# Designing a nanobody against a YozE SAM-like protein

The target is a YozE SAM-like domain-containing protein from Fusobacterium.

Target sequence: MKSFIEWLKTSQYLNSDSIKGDIARDILRDKTFPDTSEEERLVSYMNSKLKYGALAPLSEFKAIYKSYLAYINKDN

Starting nanobody, numbered sequentially along the chain: QLQLVESGGGLVQAGGSMRLSCAASGSISNHLMGWHRQAPGKQRELVAAIVNGGTKYDDSVKGRFTISRDNTKNTVYLQMNSLKVEDTAVYYCARLGFLPSSRDYWGQGTQVTVSS

In silico complex, binder last:
């Protein structure tokens, strides 16, 4: 089972020309991004670090995480 | 190779209006786009940003400036009203990342000069 970061590197978002794709690529370039798969810790990090605050990128990140949940739930 | 080209700058009297344009060589509809400015002796700072789902403005320009885009022309605009001398700067169009370490892509800038 892949961690969130390991999954993201092979996800549909890495090469997507979209907001979610931009967020995915930004996460992978961020050397301070938490090495955890816990949603609450990742959401807290995103909420504290987004350059431009309330520009709805947090909801886009949560959509990416929902896709990760779907991935790990297939292994059950 | 995304290219961003600003236009529409120039000299304007205080209280006047000006519209800046930013033509992109590729699609902008799914990206965070913004305008920054750099006044002499100051650091480049965010003026306005736009993405699907919202806009953000620096407090110094709220109510006076409006960012918009035309996805069919791959163009971002900055409408500047009630211009003040302190708005004098080089204005840069950018495609912005979302996190502090993200790569941003910059245009070459257009000068806006507000005279009193």
């Amino acid at each position: 089972m892949k961690s969130f970061i390991e999954w993201l590197k092979t996800s549909q978002y890495l090469n997507s020309d979209s907001i979610k794709g931009d967020i995915a690529r930004d996460i992978l370039r961020d050397k301070t991004f938490p090495d955890t798969s816990e949603e609450e810790r990742l959401v807290s990090y995103m909420n504290s670090k987004l350059k431009y605050g309330a520009l709805a990128p947090l909801s886009e990140f949560k959509a990416i995480y929902k896709s990760y949940l779907a991935y790990i739930n297939k292994d059950n | 190779q995304l290219q961003l080209v600003e236009s529409g700058g120039g000299l304007v009297q205080a209280g006047g209006s000006m519209r800046l344009s930013c033509a992109a060589s590729g699609s902008i509809s799914n990206h965070l786009m913004g305008w920054h400015r750099q006044a002499p002796g100051k650091q480049r700072e965010l003026v306005a940003a736009i993405v699907n789902g919202g806009t953000k403005y620096d407090d110094s320009v709220k109510g006076r400036f409006t960012i918009s885009r035309d996805n069919t022309k791959n163009t971002v605009y900055l409408q500047m009203n009630s211009l003040k001398v302190e708005d004098t700067a080089v204005y840069y169009c950018a495609r912005l990342g979302f996190l502090p370490s993200s790569r941003d892509y910059w245009g070459q800038g257009t000068q806006v000069t507000v005279s009193s």

Every gain, loss or lack of change described here is a computed estimate rather than a measurement, as are the structures.

## Round 1: His31Lys and Val51Leu

What happens when the binder takes His31Lys in CDR1 and Val51Leu in CDR2? The pair is predicted to stabilize the complex. His31 hydrogen-bonds to target Asp17 and Asp22, whereas Lys31 forms a salt bridge with Asp22. Leu51 keeps valine's contacts with target Ile19 and Leu55. A positive charge plausibly suits this acidic patch, although neither mutation is tested alone. Both are carried forward.

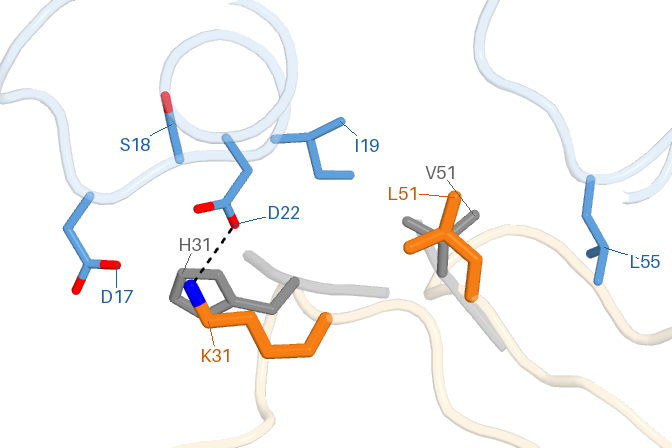
His31Lys and Val51Leu, with old side chains in gray, new ones in orange, and target Asp17, Ile19, Asp22 and Leu55 in blue. Only one of the repeated predictions is pictured each time, with dashes for its possible hydrogen bonds; some don't hold up in repeat predictions, and the text doesn't count them.

## Round 2: Ile50Val and Gly97Arg

How do Ile50Val in CDR2 and Gly97Arg in CDR3 fare? Predicted stability stays about the same, so neither is kept. Binder position 50 only grazes target Leu55 either way. Arg97 trades glycine's backbone hydrogen bond to target Lys51 for salt bridges with Asp22 and Asp26. However, it sits near target Arg25 and Arg29, and binder Lys31 loses its salt bridge, so gains and costs may cancel.

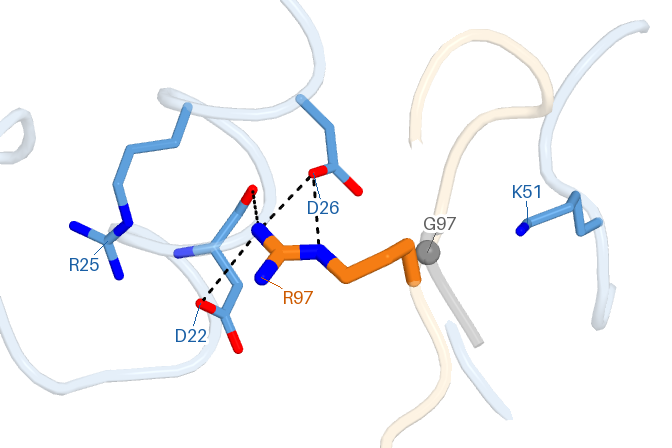
Gly97Arg with target Asp22, Arg25, Asp26 and Lys51.

## Round 3: Gly54Ala

What does a methyl group do in CDR2, through Gly54Ala? The variant is expected to bind about as well as the best design so far. Both residues merely brush target Leu55, which suggests a peripheral position. Glycine stays.

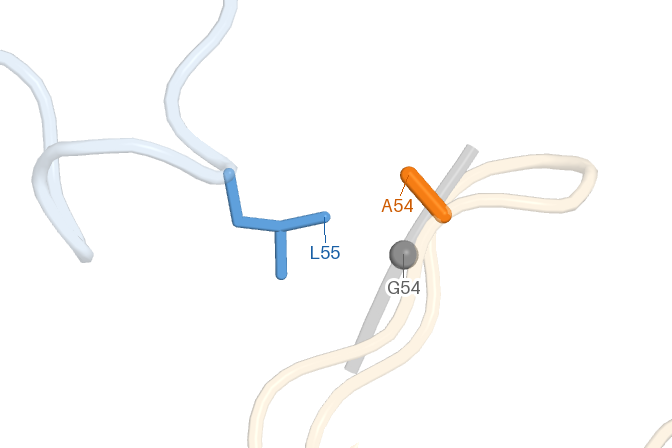
Gly54Ala beside target Leu55.

## Round 4: Phe98Leu and Ser101Phe

Suppose CDR3 receives Phe98Leu and Ser101Phe: what follows? A much weaker binder is expected. Leu98 keeps the backbone hydrogen bonds and still rests against target Ile23 and Pro57. Phe101 gives up serine's hydrogen bond to target Asp30 and makes little contact in return. A poorly buried ring beside charged residues could be costly, but either mutation may be responsible.

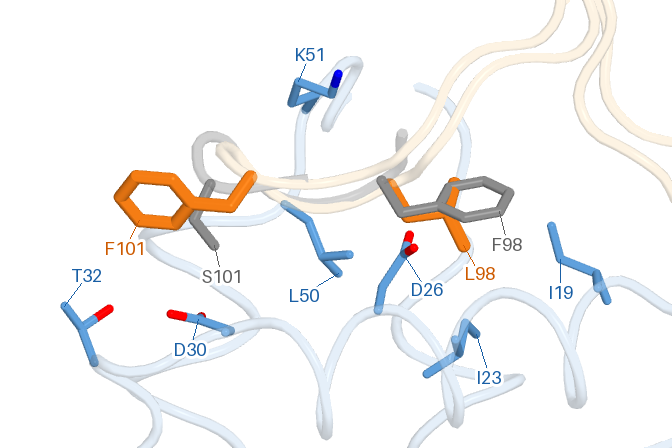
Phe98Leu and Ser101Phe with target Ile19, Ile23, Asp26 and Asp30.

## Round 5: Pro100Arg and Ser101Gly

And what of Pro100Arg with Ser101Gly in the same loop? Together they are predicted to destabilize the complex. Arg100 retains proline's contact with target Lys49 and adds hydrogen bonds to the target backbone from Ser48 to Leu50. Gly101 loses the bond to target Asp30. Removing proline while adding glycine may also make the loop more flexible and costlier to order.

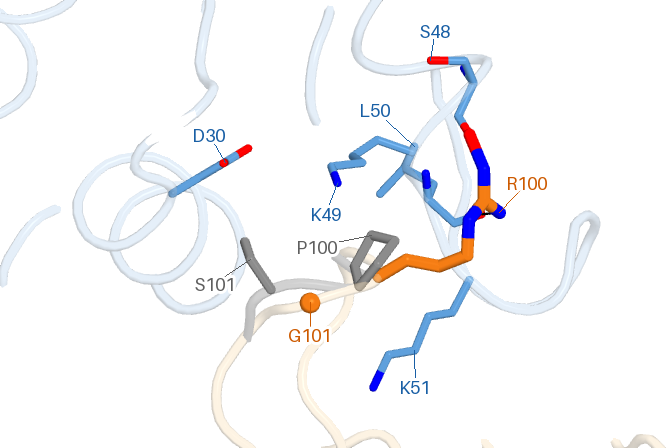
Pro100Arg and Ser101Gly with target Asp30, Ser48, Lys49 and Leu50.

## Round 6: Ser102Arg

How does the complex respond to Ser102Arg in CDR3? It is predicted to be greatly destabilized. Serine's hydrogen bond to target Asp26 gives way to salt bridges with Asp22 and Asp26, but Arg102 approaches target Arg25, and binder Lys31 loses its bridge. A similar exchange is neutral in round 2, so the problem may be bulk at this particular position.

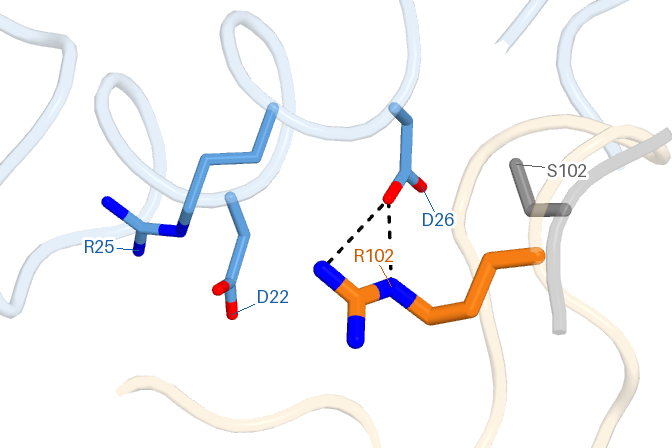
Ser102Arg among target Asp22, Arg25 and Asp26.

## Round 7: Ser102Ile

What about an uncharged side chain there, with Ser102Ile? This variant is expected to be a weaker binder than the best design so far. Isoleucine lies against target Asp26 and Arg29, but its side chain cannot hydrogen-bond. Taken together, the two replacements suggest that binder position 102 prefers something small and polar.

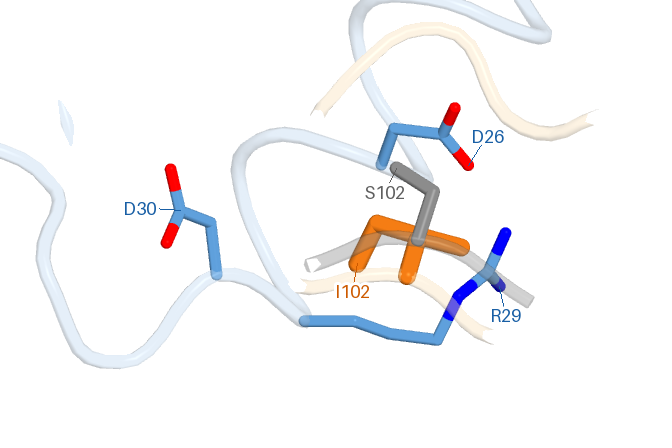
Ser102Ile with target Asp26, Arg29 and Asp30.

## Round 8: Phe98Val

Which way does Phe98Val, alone in CDR3, move things? It is predicted to stabilize the complex, and it joins the best design so far. Valine keeps contact with target Ile23 and Pro57, leaves Asp22 and picks up Leu50, while its backbone still bonds to Asp26 and Lys51.

Elsewhere, binder Lys31 shifts from target Asp22 to Asp17, binder Arg95 gains a salt bridge with that same Asp17, and binder Asn30 forms a backbone bond with target Ile19. A compact hydrophobic residue may let the surrounding loops settle more comfortably.

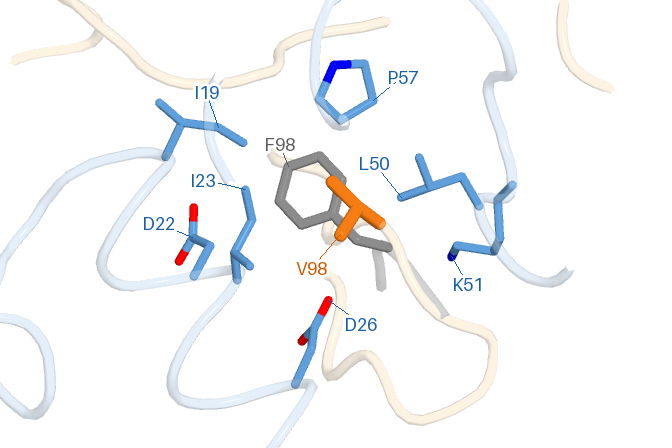
Phe98Val with target Ile23, Asp26, Leu50, Lys51 and Pro57.

## Round 9: Leu99Tyr

Next door in CDR3, what does Leu99Tyr do? The expected result is a far weaker binder. Leucine nestles among target Asp26, Ile27, Met46, Lys49 and Leu50. Tyrosine adds a hydrogen bond to target Asp30 but loses Ile27, and binder Val98 loses its hold on target Asp26 and Pro57. The longer, more polar side chain probably fits this pocket poorly and disturbs its neighbor.

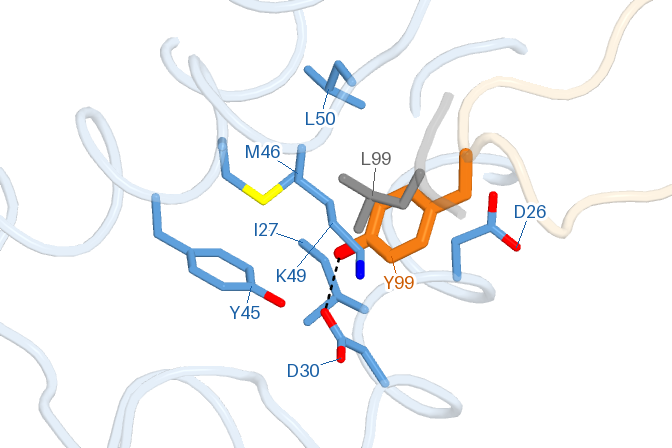
Leu99Tyr with target Ile27, Asp30, Met46, Lys49 and Leu50.

## Round 10: Val98Tyr and Arg103Asp

Where do the CDR3 mutations Val98Tyr and Arg103Asp lead? They are predicted to destabilize the complex. Tyr98 touches target Asp22 instead of Leu50, much as phenylalanine does, and the accompanying gains of round 8 disappear. Asp103 loses arginine's faint contact with target Asp26 and Arg29. This fits a preference for valine at binder position 98, though the charge reversal may contribute.

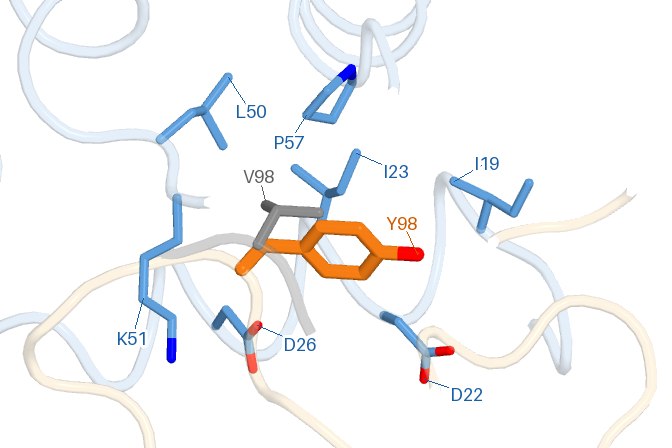
Val98Tyr with target Asp22, Ile23, Leu50 and Pro57.

## Round 11: Ala49Thr and Leu51Asn

What if CDR2 becomes more polar, through Ala49Thr and Leu51Asn? Binding is expected to be much weaker. Where alanine hardly reaches target Leu55, Thr49 contacts it and bonds to its backbone. Asn51 leaves target Ile19 for Pro57 and a hydrogen bond with Glu60. The new bonds may not repay the lost hydrophobic contact and the cost of shedding water.

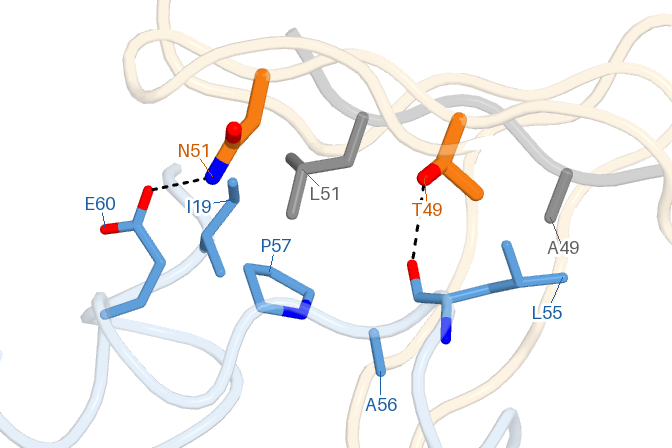
Ala49Thr and Leu51Asn with target Ile19, Leu55, Pro57 and Glu60.

## Round 12: Asn30Ile and Leu51Met

What would you expect from Asn30Ile in CDR1 with Leu51Met in CDR2? The prediction is a severely destabilized complex. Beforehand, both binder residues engage target Ile19, Asn30 through its backbone and Leu51 through nonpolar contact. The variant cannot be placed reliably on the target, so its contacts offer no explanation.

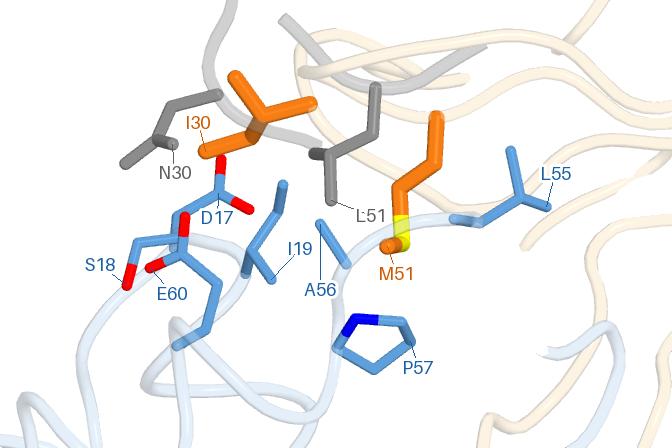
Asn30Ile and Leu51Met with target Ser18, Ile19 and Leu55.

## Round 13: Arg103Pro

How does CDR3 take to Arg103Pro? The mutation is predicted to destabilize the complex. Arginine only skims the target, whereas proline leans on target Arg29. Yet binder Val98 loses target Leu50 and Pro57, so proline's restricted backbone may reshape the loop at a distance.

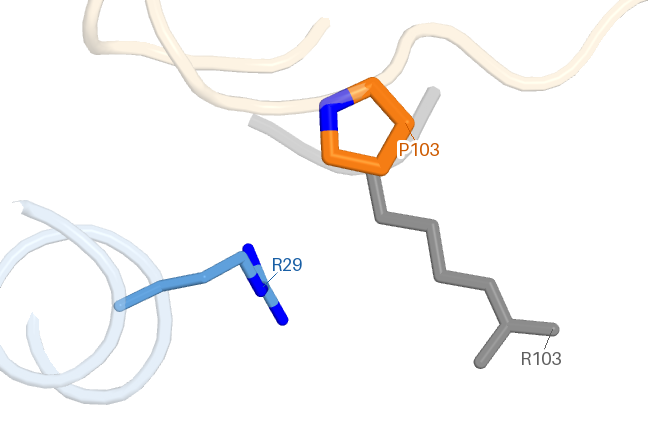
Arg103Pro beside target Arg29.

## Round 14: Arg95Phe

What comes of Arg95Phe, at the start of CDR3? This design is expected to be a much weaker binder. Arginine forms salt bridges with target Asp17 and Asp22, while phenylalanine finds no lasting partner. Those bridges appear to be worth more than any relief from repulsion by nearby target Arg25.

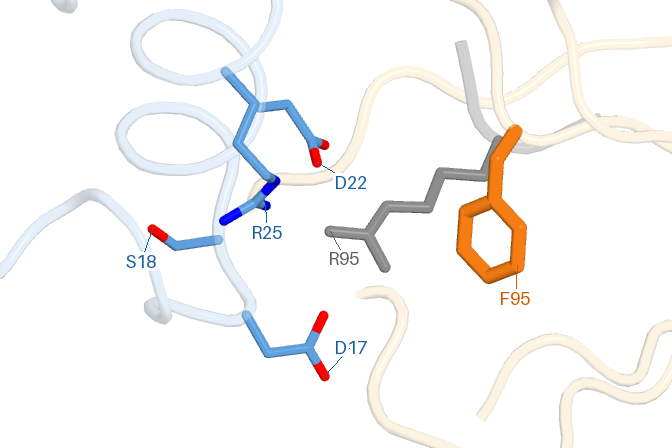
Arg95Phe with target Asp17, Asp22 and Arg25.

## Round 15: Pro100Met

What does Pro100Met change in CDR3? A weaker binder is predicted. Methionine keeps the contact with target Lys49, adds a backbone hydrogen bond to it and reaches Lys51, but binder Val98 loses target Leu50 and Pro57. As in round 5, proline's influence on loop shape may matter more than extra local contacts.

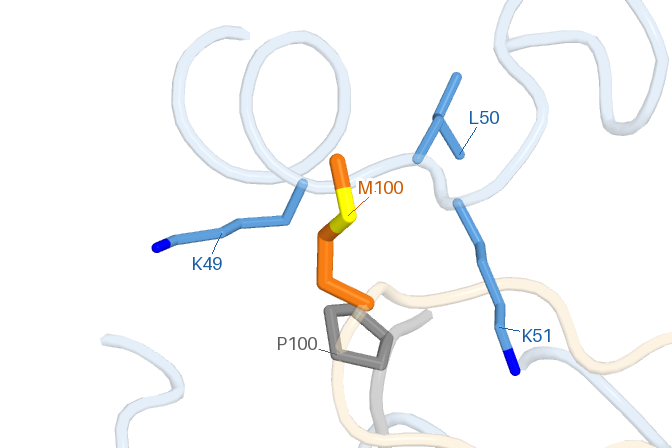
Pro100Met with target Lys49, Leu50 and Lys51.

## Round 16: Val98Asn

Val98Asn puts a polar residue of similar size into CDR3; with what effect? It is predicted to destabilize the complex sharply. Asparagine still touches target Ile23 and hydrogen-bonds to Asp26, but loses Leu50, Pro57 and the backbone pairing with Lys51, and the nanobody shifts position. Small size alone seems insufficient here without hydrophobic character.

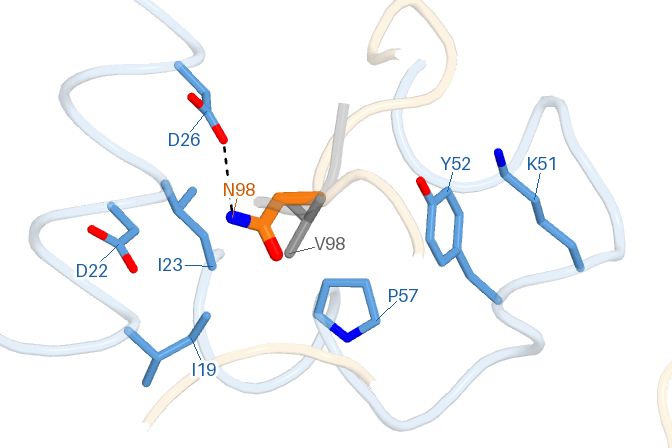
Val98Asn with target Ile23, Asp26, Lys51 and Pro57.

## Round 17: Lys31Met and Gly97Tyr

How do Lys31Met in CDR1 and Gly97Tyr in CDR3 work out? They are expected to give a far weaker binder. Met31 loses lysine's salt bridge with target Asp17 and makes no steady replacement. Tyr97 reaches further than glycine, lying against target Asp26 and Arg29, while binder Arg95 also loses its bridge to target Asp17. Abandoning that aspartate is a plausible cost, though the mutations cannot be separated.

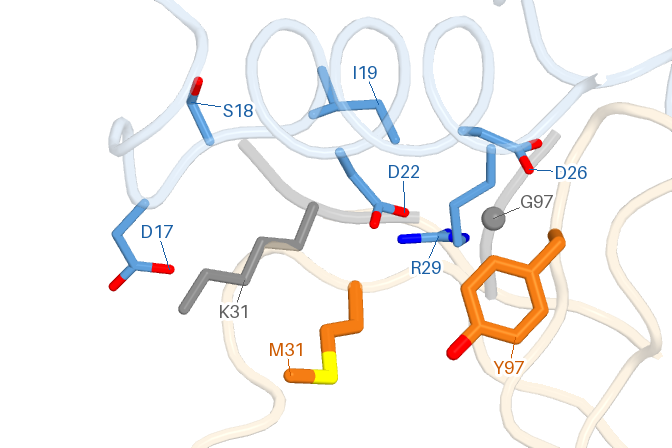
Lys31Met and Gly97Tyr with target Asp17, Asp22, Asp26 and Arg29.

## Round 18: Asp104Tyr

Toward the end of CDR3, what follows from Asp104Tyr? Strong destabilization of the complex is predicted. Aspartate's salt bridge with target Lys51 is replaced by hydrogen bonds to Lys51 and Tyr52. A neutral, bulky ring apparently cannot stand in for the complementary charge.

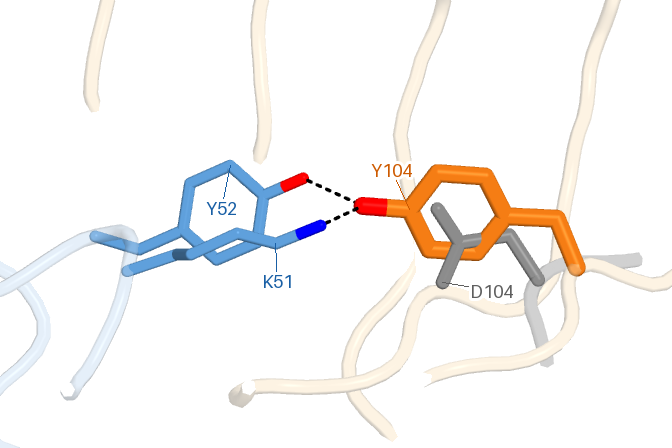
Asp104Tyr with target Lys51 and Tyr52.

## Round 19: Gly97Arg and Arg103Trp

What happens when Gly97Arg is paired with Arg103Trp in CDR3? The binder is expected to be much weaker. Unlike the lightly touching glycine, Arg97 forms a salt bridge with target Asp26, but it lies near the like charge of Arg29. Trp103 loses arginine's slight contacts, and binder Ser101 loses its hydrogen bonds to target Asp26 and Arg29. Gly97Arg is part of a neutral pair in round 2, so tryptophan or the changed background may account for the difference.

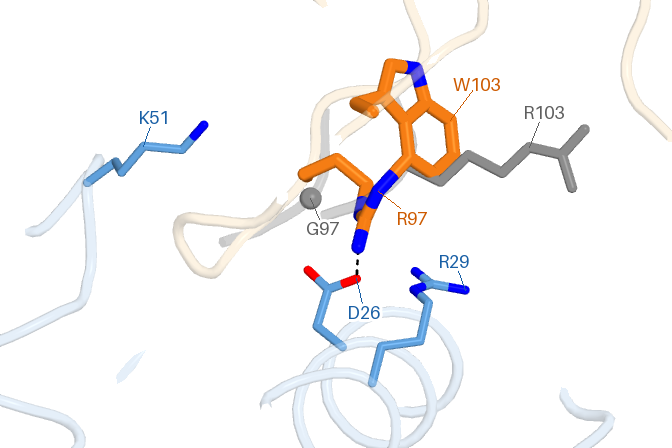
Gly97Arg and Arg103Trp with target Asp26, Arg29 and Lys51.

## What this target wants from a binder

The best design overall carries His31Lys, Val51Leu and Phe98Val, and is expected to be a much stronger binder than the starting nanobody.

Final sequence: QLQLVESGGGLVQAGGSMRLSCAASGSISNKLMGWHRQAPGKQRELVAAILNGGTKYDDSVKGRFTISRDNTKNTVYLQMNSLKVEDTAVYYCARLGVLPSSRDYWGQGTQVTVSS

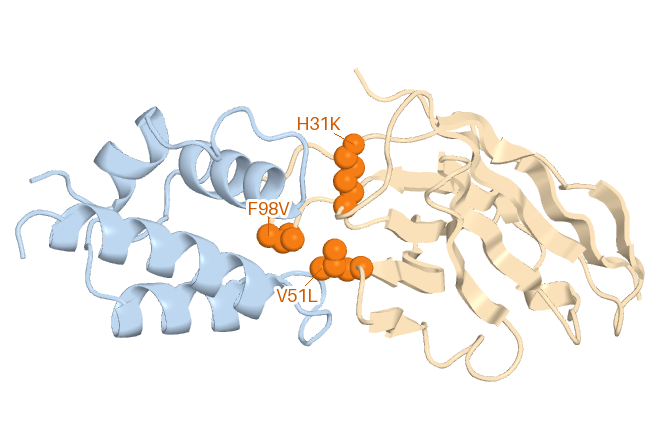
The whole final complex, with the target pale blue, the binder pale orange and the mutated side chains as orange spheres.

The predictions favor an interface carried by CDR3. Binder position 98 does best with compact, hydrophobic valine against target Ile23, Leu50 and Pro57, and position 99 with leucine against target Ile27 and Met46. Binder Leu51 adds nonpolar contact with target Ile19, while the untested binder leucines 32, 46 and 96 meet target Tyr52.

Around this core, they favor matched charges: binder Arg95, and probably Lys31, facing the acidic patch of target Asp17 and Asp22, and binder Asp104 facing target Lys51. They also favor keeping the binder's Pro100 and small polar residues at 102 and, less certainly, 101.

They argue against aromatic rings at binder positions 95, 98, 99 and 104, asparagine at 98, bulk at 102 and proline at 103. Extra hydrogen bonds or salt bridges often bring no predicted gain when existing contacts are lost to make them.